Mutations of a nanobody designed against ThiS

The target is ThiS from Pseudomonadota, a small sulfur-carrier protein of thiamine biosynthesis. The binder is a nanobody (VHH), numbered sequentially along its chain.

Target sequence: MLCYLQNFLTQFKINYNMIEIILNGEKTKVSNDFTLADLVNKYQLDVNKIAIEKDLEIVNPSQFNKVKLTNNCQIEIVHFIGGG

Starting binder: QVQLQESGGGLVQPGGSLRLSCAASGDSLDLKIVGWYRQAPGHQRELVAVKSTRSITFYTESVKGRFTISRDNARKMVYLQMNSLKPEDTAVYYCNAQSSNHIGLLGGDESYWGQGTQVTVSS

Predicted starting complex, target first:
Amino acid sequence: MLCYLQNFLTQFKINYNMIEIILNGEKTKVSNDFTLADLVNKYQLDVNKIAIEKDLEIVNPSQFNKVKLTNNCQIEIVHFIGGG
Amino acid sequence: QVQLQESGGGLVQPGGSLRLSCAASGDSLDLKIVGWYRQAPGHQRELVAVKSTRSITFYTESVKGRFTISRDNARKMVYLQMNSLKPEDTAVYYCNAQSSNHIGLLGGDESYWGQGTQVTVSS
């Protein structure tokens, strides 16, 4: 089956709703409605073993679901080495 | 291969200060994330501080305002300045370095540990 119209609508929605962020120094596309919590979930990170800085400000984990990403924002995530 | 060696531990009275040093040596020293961890008797090793080459400097809550992590990339050194020391800070302190902070490799990457230096805070 040829799904030309469905493929076009999918590409249009992707382009319209995507932003580009700088994540650990690399350009990354995410949905324009992404929060830091969505980013943590996307990469399957343990919220208790990371620190996140957005635009040079450390973000408290309790705020991850309230901090929305914006185009060209700079995100750095570090992972702590696990305790024994 | 990277080797880390801590120094600067010792016995100190409450309220005192110590500066820990961690010397890195080896062939390829691209250390993306450095940190200090500690382990007290009967406890698991816990994070104290971490610093990335980019912009993160992060401390566990119990040491905020008292401890300062720093690094000297030219000398391949990592430091932990510890002020206002408390008996609860008594532990073996370990230096750690991670060679990558690529988002797809976080949490699973190789890291390097020193052998530890004892800090004892007692009157």

The site comprises target strand residues L23, E26, A51–E53 and E76–H79, helical Y43, and nearby loops, including the tail from F80 onward. Nothing here is measured in a laboratory: structures and outcomes alike are computed. Each candidate is made from, and compared with, the best design so far, called the reference. Mutations always refer to the binder.

1. T57E + N96L alters a CDR2 residue that grazes target I58 and a CDR3 residue that grazes target I81. The pair makes a poorer predicted binder than the reference. Neither new side chain holds a contact, and binder S55 loses its hydrogen bonds to target E76, although binder R54 gains a salt bridge to target E53. A shift in CDR2 may be responsible, but neither mutation can be singled out.

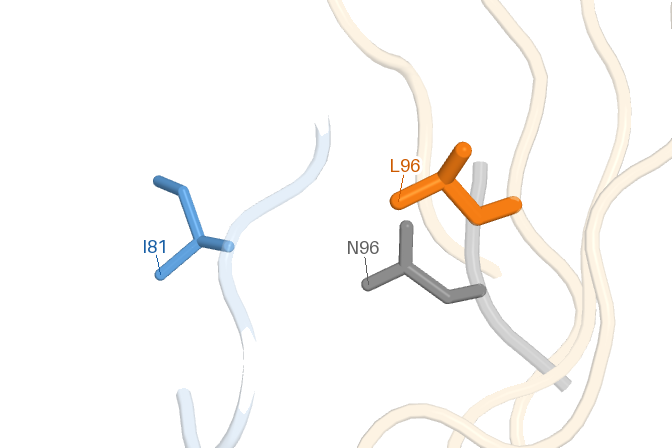
N96L near target I81, with the old side chain gray, the new one orange and target residues blue. The close-ups each come from a single predicted structure, whose polar contacts are dashed; only those that persist from model to model count as bonds in the text.

2. I33F enlarges a CDR1 side chain that rests on target V78. It weakens the modelled association. The ring reaches both V78 and E76 of the target, but binder S55 again loses its hydrogen bonds to E76. The added bulk probably disturbs CDR2.

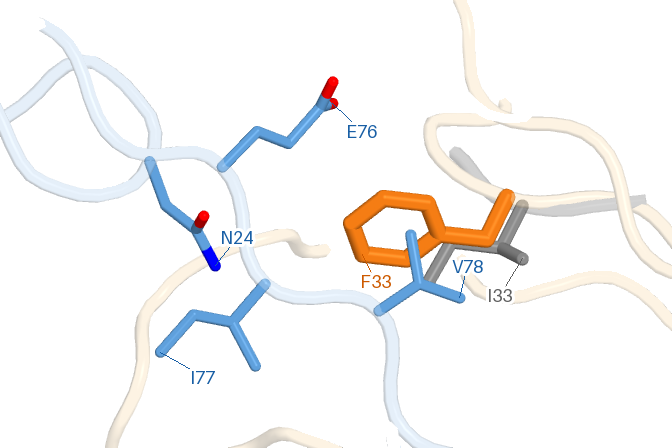
I33F with target N24, E76, I77 and V78.

3. I56L changes a CDR2 residue that lies against target E53, I58, E76 and V78 and hydrogen-bonds to E76 through its backbone. The candidate is predicted to bind more tightly and becomes the reference. Leucine keeps these contacts and adds target A51, while binder V50 reaches target V78 and binder S55 gives up its side-chain bond to E76. Branching farther from the backbone plausibly fits this largely nonpolar patch better.

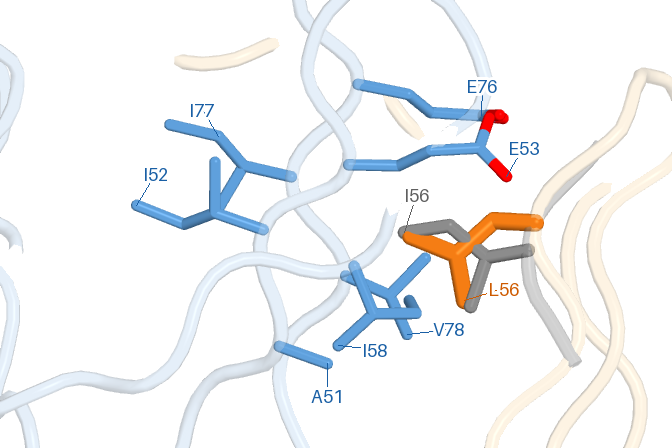
I56L among target A51, I52, E53, I58, E76, I77 and V78.

4. S52Y + L56V replaces a CDR2 serine that hydrogen-bonds to target E76, along with the newly placed leucine. With these substitutions, the binder ends up far weaker in prediction. No reliable binding pose emerges. Tyrosine may crowd the serine's position, valine may underfill the leucine's, or both.

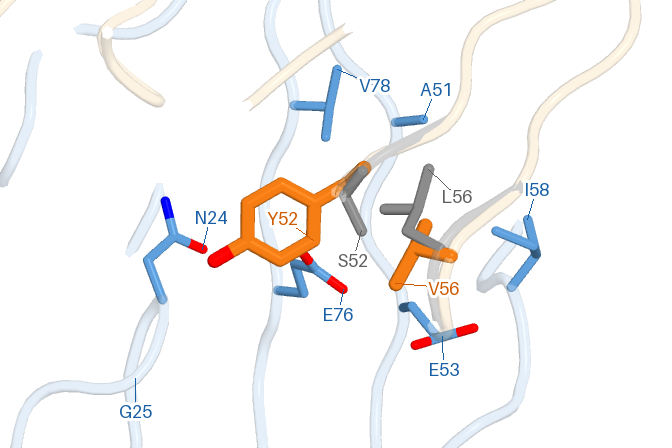
S52Y + L56V laid onto the earlier design's pose, with target N24, G25, A51, E53, I58, E76 and V78.

5. S52G + L56H changes the same residues, both in contact with target E76. The pair is expected to lower affinity sharply. Again the model cannot place the binder with confidence. Glycine removes a hydroxyl and histidine brings polarity to a nonpolar patch, and either could account for the loss.

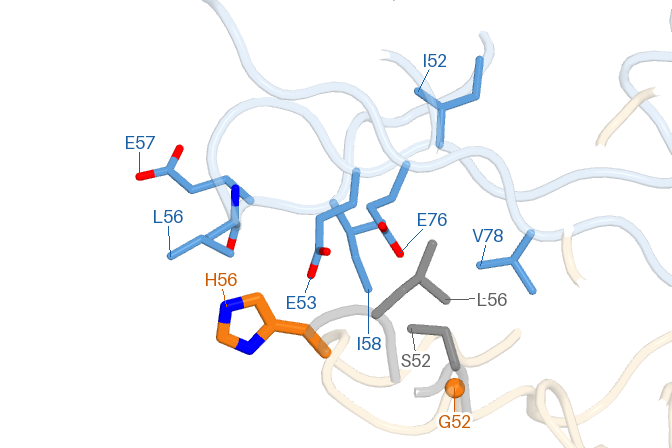
S52G + L56H with target I52, E53, L56, E57, I58, E76 and V78.

6. H102R + L106S alters CDR3, where the histidine brushes target E26 and the leucine lies against target L45, I77 and H79. The pair is computed to be about neutral for binding and is not retained. The arginine finds no lasting partner, and the serine only skims target H79 and I81. The leucine's packing appears dispensable, at least in this combination.

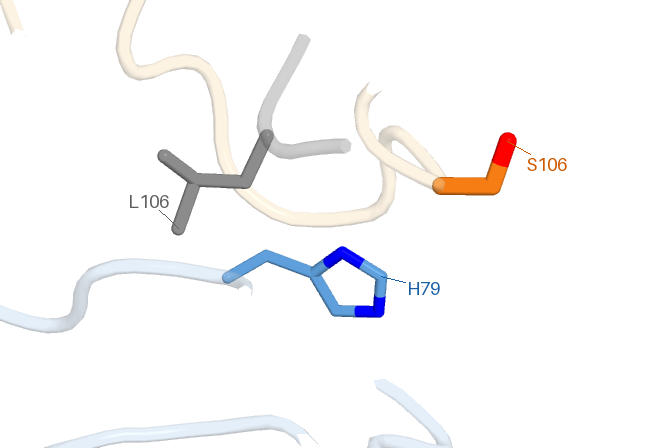
L106S near target H79, with the old binder laid onto the new pose.

7. N96R replaces an asparagine that, in the current reference, rests against target I81. It makes a poorer predicted binder. Arginine only grazes target H79, F80 and I81, while binder Q98 loses its hydrogen bond to the H79 backbone and binder V50 loses F80. A long, charged side chain probably unsettles the target's tail.

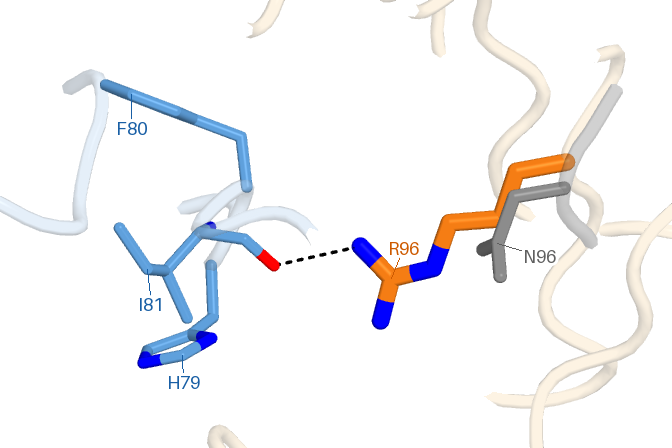
N96R with target H79, F80 and I81.

8. N101F changes a CDR3 residue whose backbone hydrogen-bonds to target N24. It weakens the modelled association. The bond survives and the phenylalanine leans on N24, but binder I103 loses target L23 and binder L106 loses target I77 and H79. The ring seems to gain a local contact at the expense of the rest of the loop.

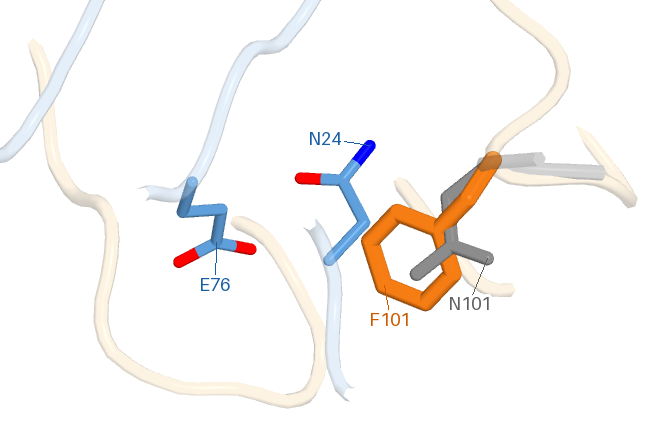
N101F with target N24 and E76.

9. F58Y + N101D changes a CDR2 ring set against target A51, I58 and F80, and the asparagine whose backbone bonds to target N24. The candidate is predicted to bind more tightly and becomes the reference, with I56L carried along. Both new residues keep the old contacts, while binder R54 gains target G25 and binder L106 loses target H79. These small differences do not explain the gain, and neither mutation can be credited alone.

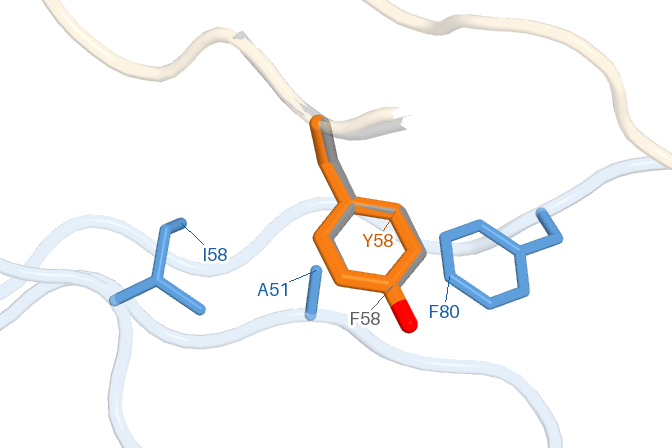
F58Y against target A51, I58 and F80.

10. L31I + S55T alters a CDR1 residue with no regular target contact and a CDR2 serine that hydrogen-bonds to target E53 and, through its backbone, to E76. With both in place, predicted binding is much like that of the reference, which stays. The isoleucine also lacks a partner. Threonine keeps the E53 bond, loses the E76 bond and touches target L56, apparently an even trade.

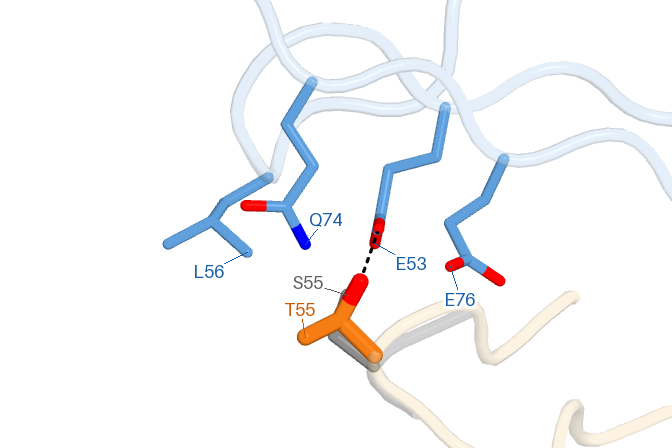
S55T with target E53, L56, Q74 and E76.

11. S55T + I103V combines the same serine substitution with a shortening of the CDR3 isoleucine that meets target L23, Y43 and I77. The pair is expected to leave affinity roughly intact and is not kept. Threonine behaves as before, and binder L56 loses its backbone bond to target E76. Valine gives up I77 but holds L23 and Y43, which may be enough here.

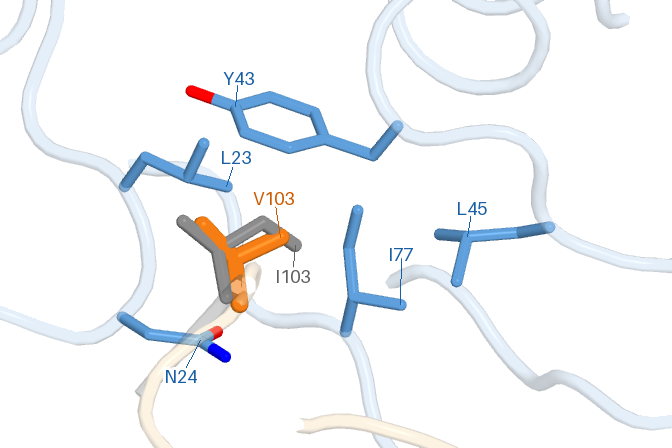
I103V with target L23, N24, Y43, L45 and I77.

12. T57I replaces the threonine that grazes target I58. It is computed to be about neutral, and the reference stands. Isoleucine only skims target E53 and I58, probably too lightly for its hydrophobicity to matter.

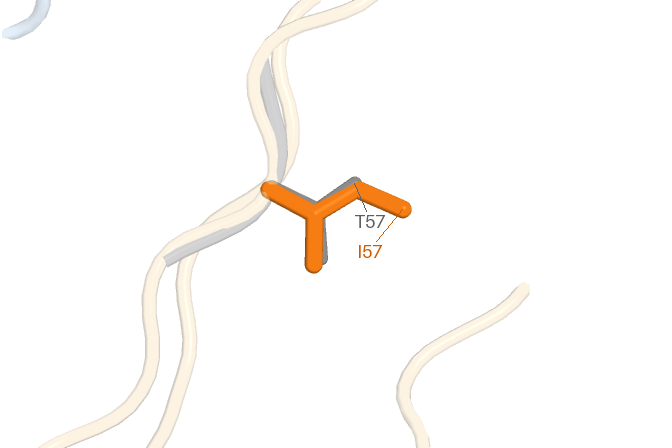
T57I, with no target residue close enough to be drawn.

13. S55T alone changes the serine bonded to target E53 and E76. It makes an essentially equivalent predicted binder and is not retained. The bond to E53 persists, but the backbone bonds from binder positions 55 and 56 to E76 disappear. New contact with target L56, likely through the added methyl group, may compensate.

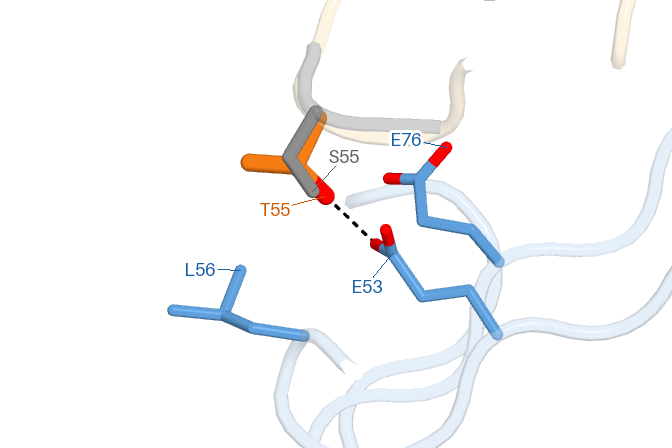
S55T with target E53, L56 and E76.

14. G108D adds a charged side chain at a CDR3 position with no persistent target contact. It leaves the modelled association about the same, so the reference stays. Aspartate merely brushes target I81 and presumably remains mostly in solvent.

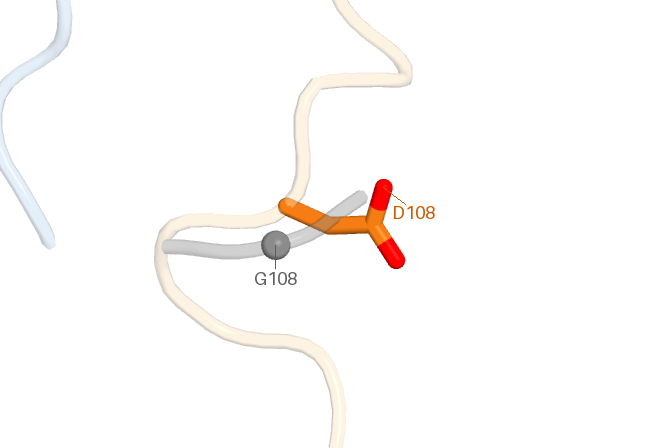
G108D, with no target residue near enough to appear.

15. Y58W enlarges the ring that lies against target A51, I58 and F80. The candidate is predicted to bind more loosely. Tryptophan keeps A51 and F80 but loses target I58, suggesting that this surface suits a single ring better than a fused one.

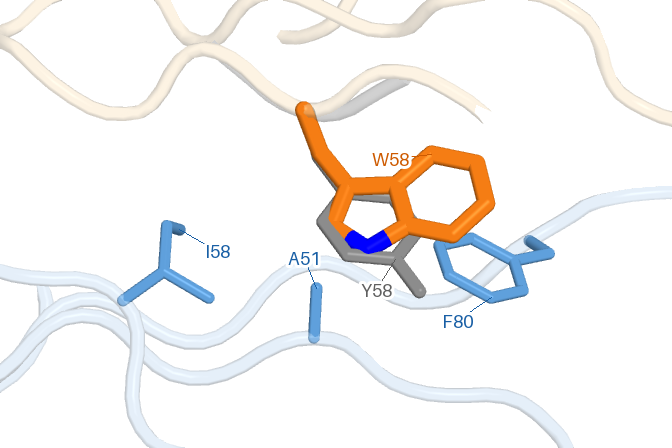
Y58W with target A51, I58 and F80.

16. L56D replaces the leucine now nestled among target I52, E53, I58, E76 and V78. With this substitution, the binder ends up far weaker in prediction. The model finds no dependable arrangement of the complex. Aspartate probably both sacrifices nonpolar packing and repels the target's E53 and E76.

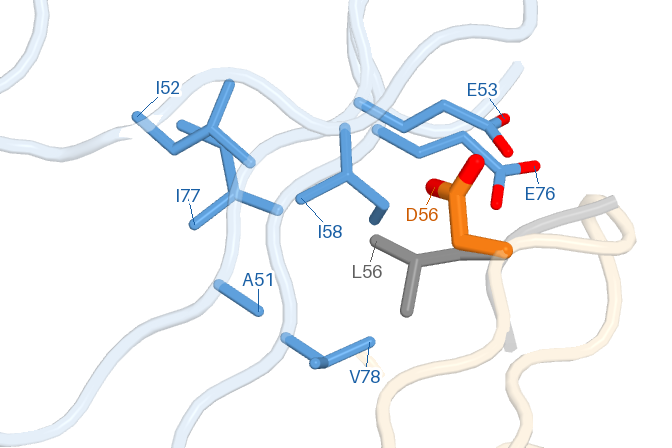
L56D laid onto the earlier design's pose, with target A51, I52, E53, I58, E76, I77 and V78.

17. S55T + H102R changes the serine bonded to target E53 and E76 and the histidine that brushes target E26. The pair is expected to leave affinity roughly intact and is not kept. Threonine again holds E53 and touches target L56. Arginine forms no stable pairing with E26, which may be why its charge brings no evident benefit.

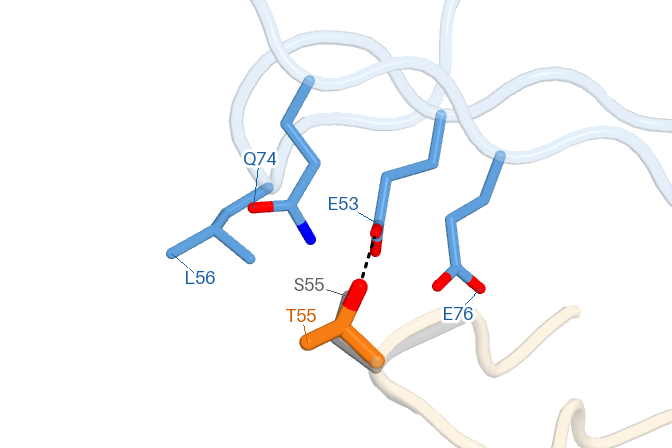
S55T beside target E53, L56, Q74 and E76.

18. L56Y puts an aromatic ring in place of the leucine that contacts target I52, E53, I58, E76 and V78. It is computed to be strongly detrimental to binding. Tyrosine reaches target A51 and F80 but loses I52 and E76, including the backbone bond. Binder V50 parts from target V78, and binder R54 from target N24 and G25. The ring is probably too large and displaces CDR2.

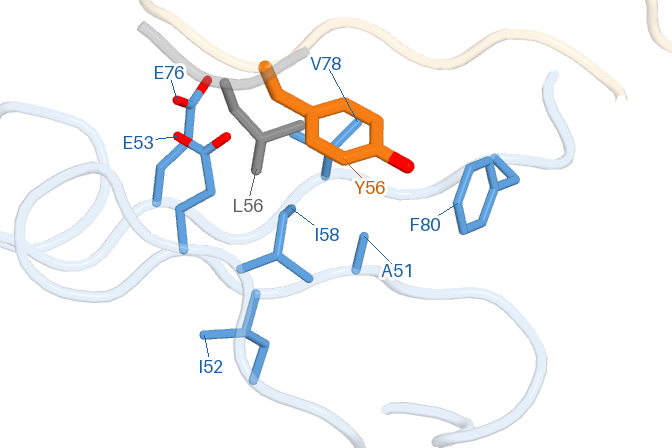
L56Y among target A51, I52, E53, I58, E76, V78 and F80.

19. I103V + S111D changes the isoleucine against target L23, Y43 and I77 and a CDR3 serine that grazes target I81. The pair makes a poorer predicted binder. Valine again loses I77, and aspartate presses against I81. Because I103V is tolerated in candidate 11, a charge beside nonpolar I81 is the likelier cause, although S111D is not tested alone.

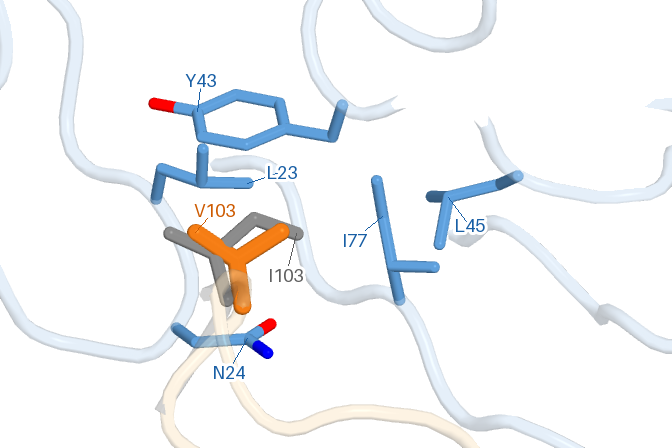
I103V beside target L23, N24, Y43, L45 and I77.

The best design is candidate 9, carrying I56L + F58Y + N101D. It is predicted to bind far better than the starting design, and its modelled interface is moderately confident.

Final binder: QVQLQESGGGLVQPGGSLRLSCAASGDSLDLKIVGWYRQAPGHQRELVAVKSTRSLTYYTESVKGRFTISRDNARKMVYLQMNSLKPEDTAVYYCNAQSSDHIGLLGGDESYWGQGTQVTVSS

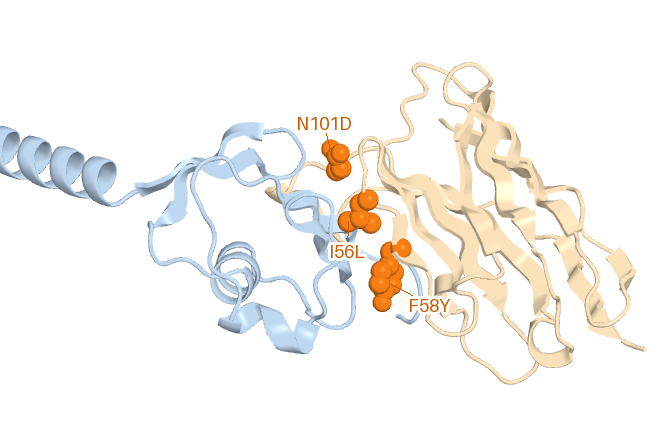
The final complex, with the target pale blue, the binder pale orange and side chains that differ from the start as orange spheres.

Against this target, the predictions favor a closely fitted CDR2. Binder position 56 does best with leucine, lying on target I58 and V78 between E53 and E76; isoleucine is poorer, and aspartate and tyrosine are far poorer. Position 58 favors a single aromatic ring against target A51, I58 and F80, with tyrosine in the best design. Position 55 accepts serine or threonine as a partner for target E53. S52, bonded to target E76, is prudently kept, although it is never changed alone.

Elsewhere, the predictions favor isoleucine over phenylalanine at binder position 33, aspartate or asparagine over phenylalanine at 101, and a branched aliphatic residue at 103 for target L23 and Y43. Binder Y37, L47, N96, Q98 and W113 hold the target's tail at H79–I81, where arginine at 96 and possibly aspartate at 111 are unfavorable. Positions 31, 57, 102, 106 and 108 appear more permissive. The main things to avoid are extra bulk at positions 33, 56, 58 and 101, and charge pressed against the target's nonpolar side chains.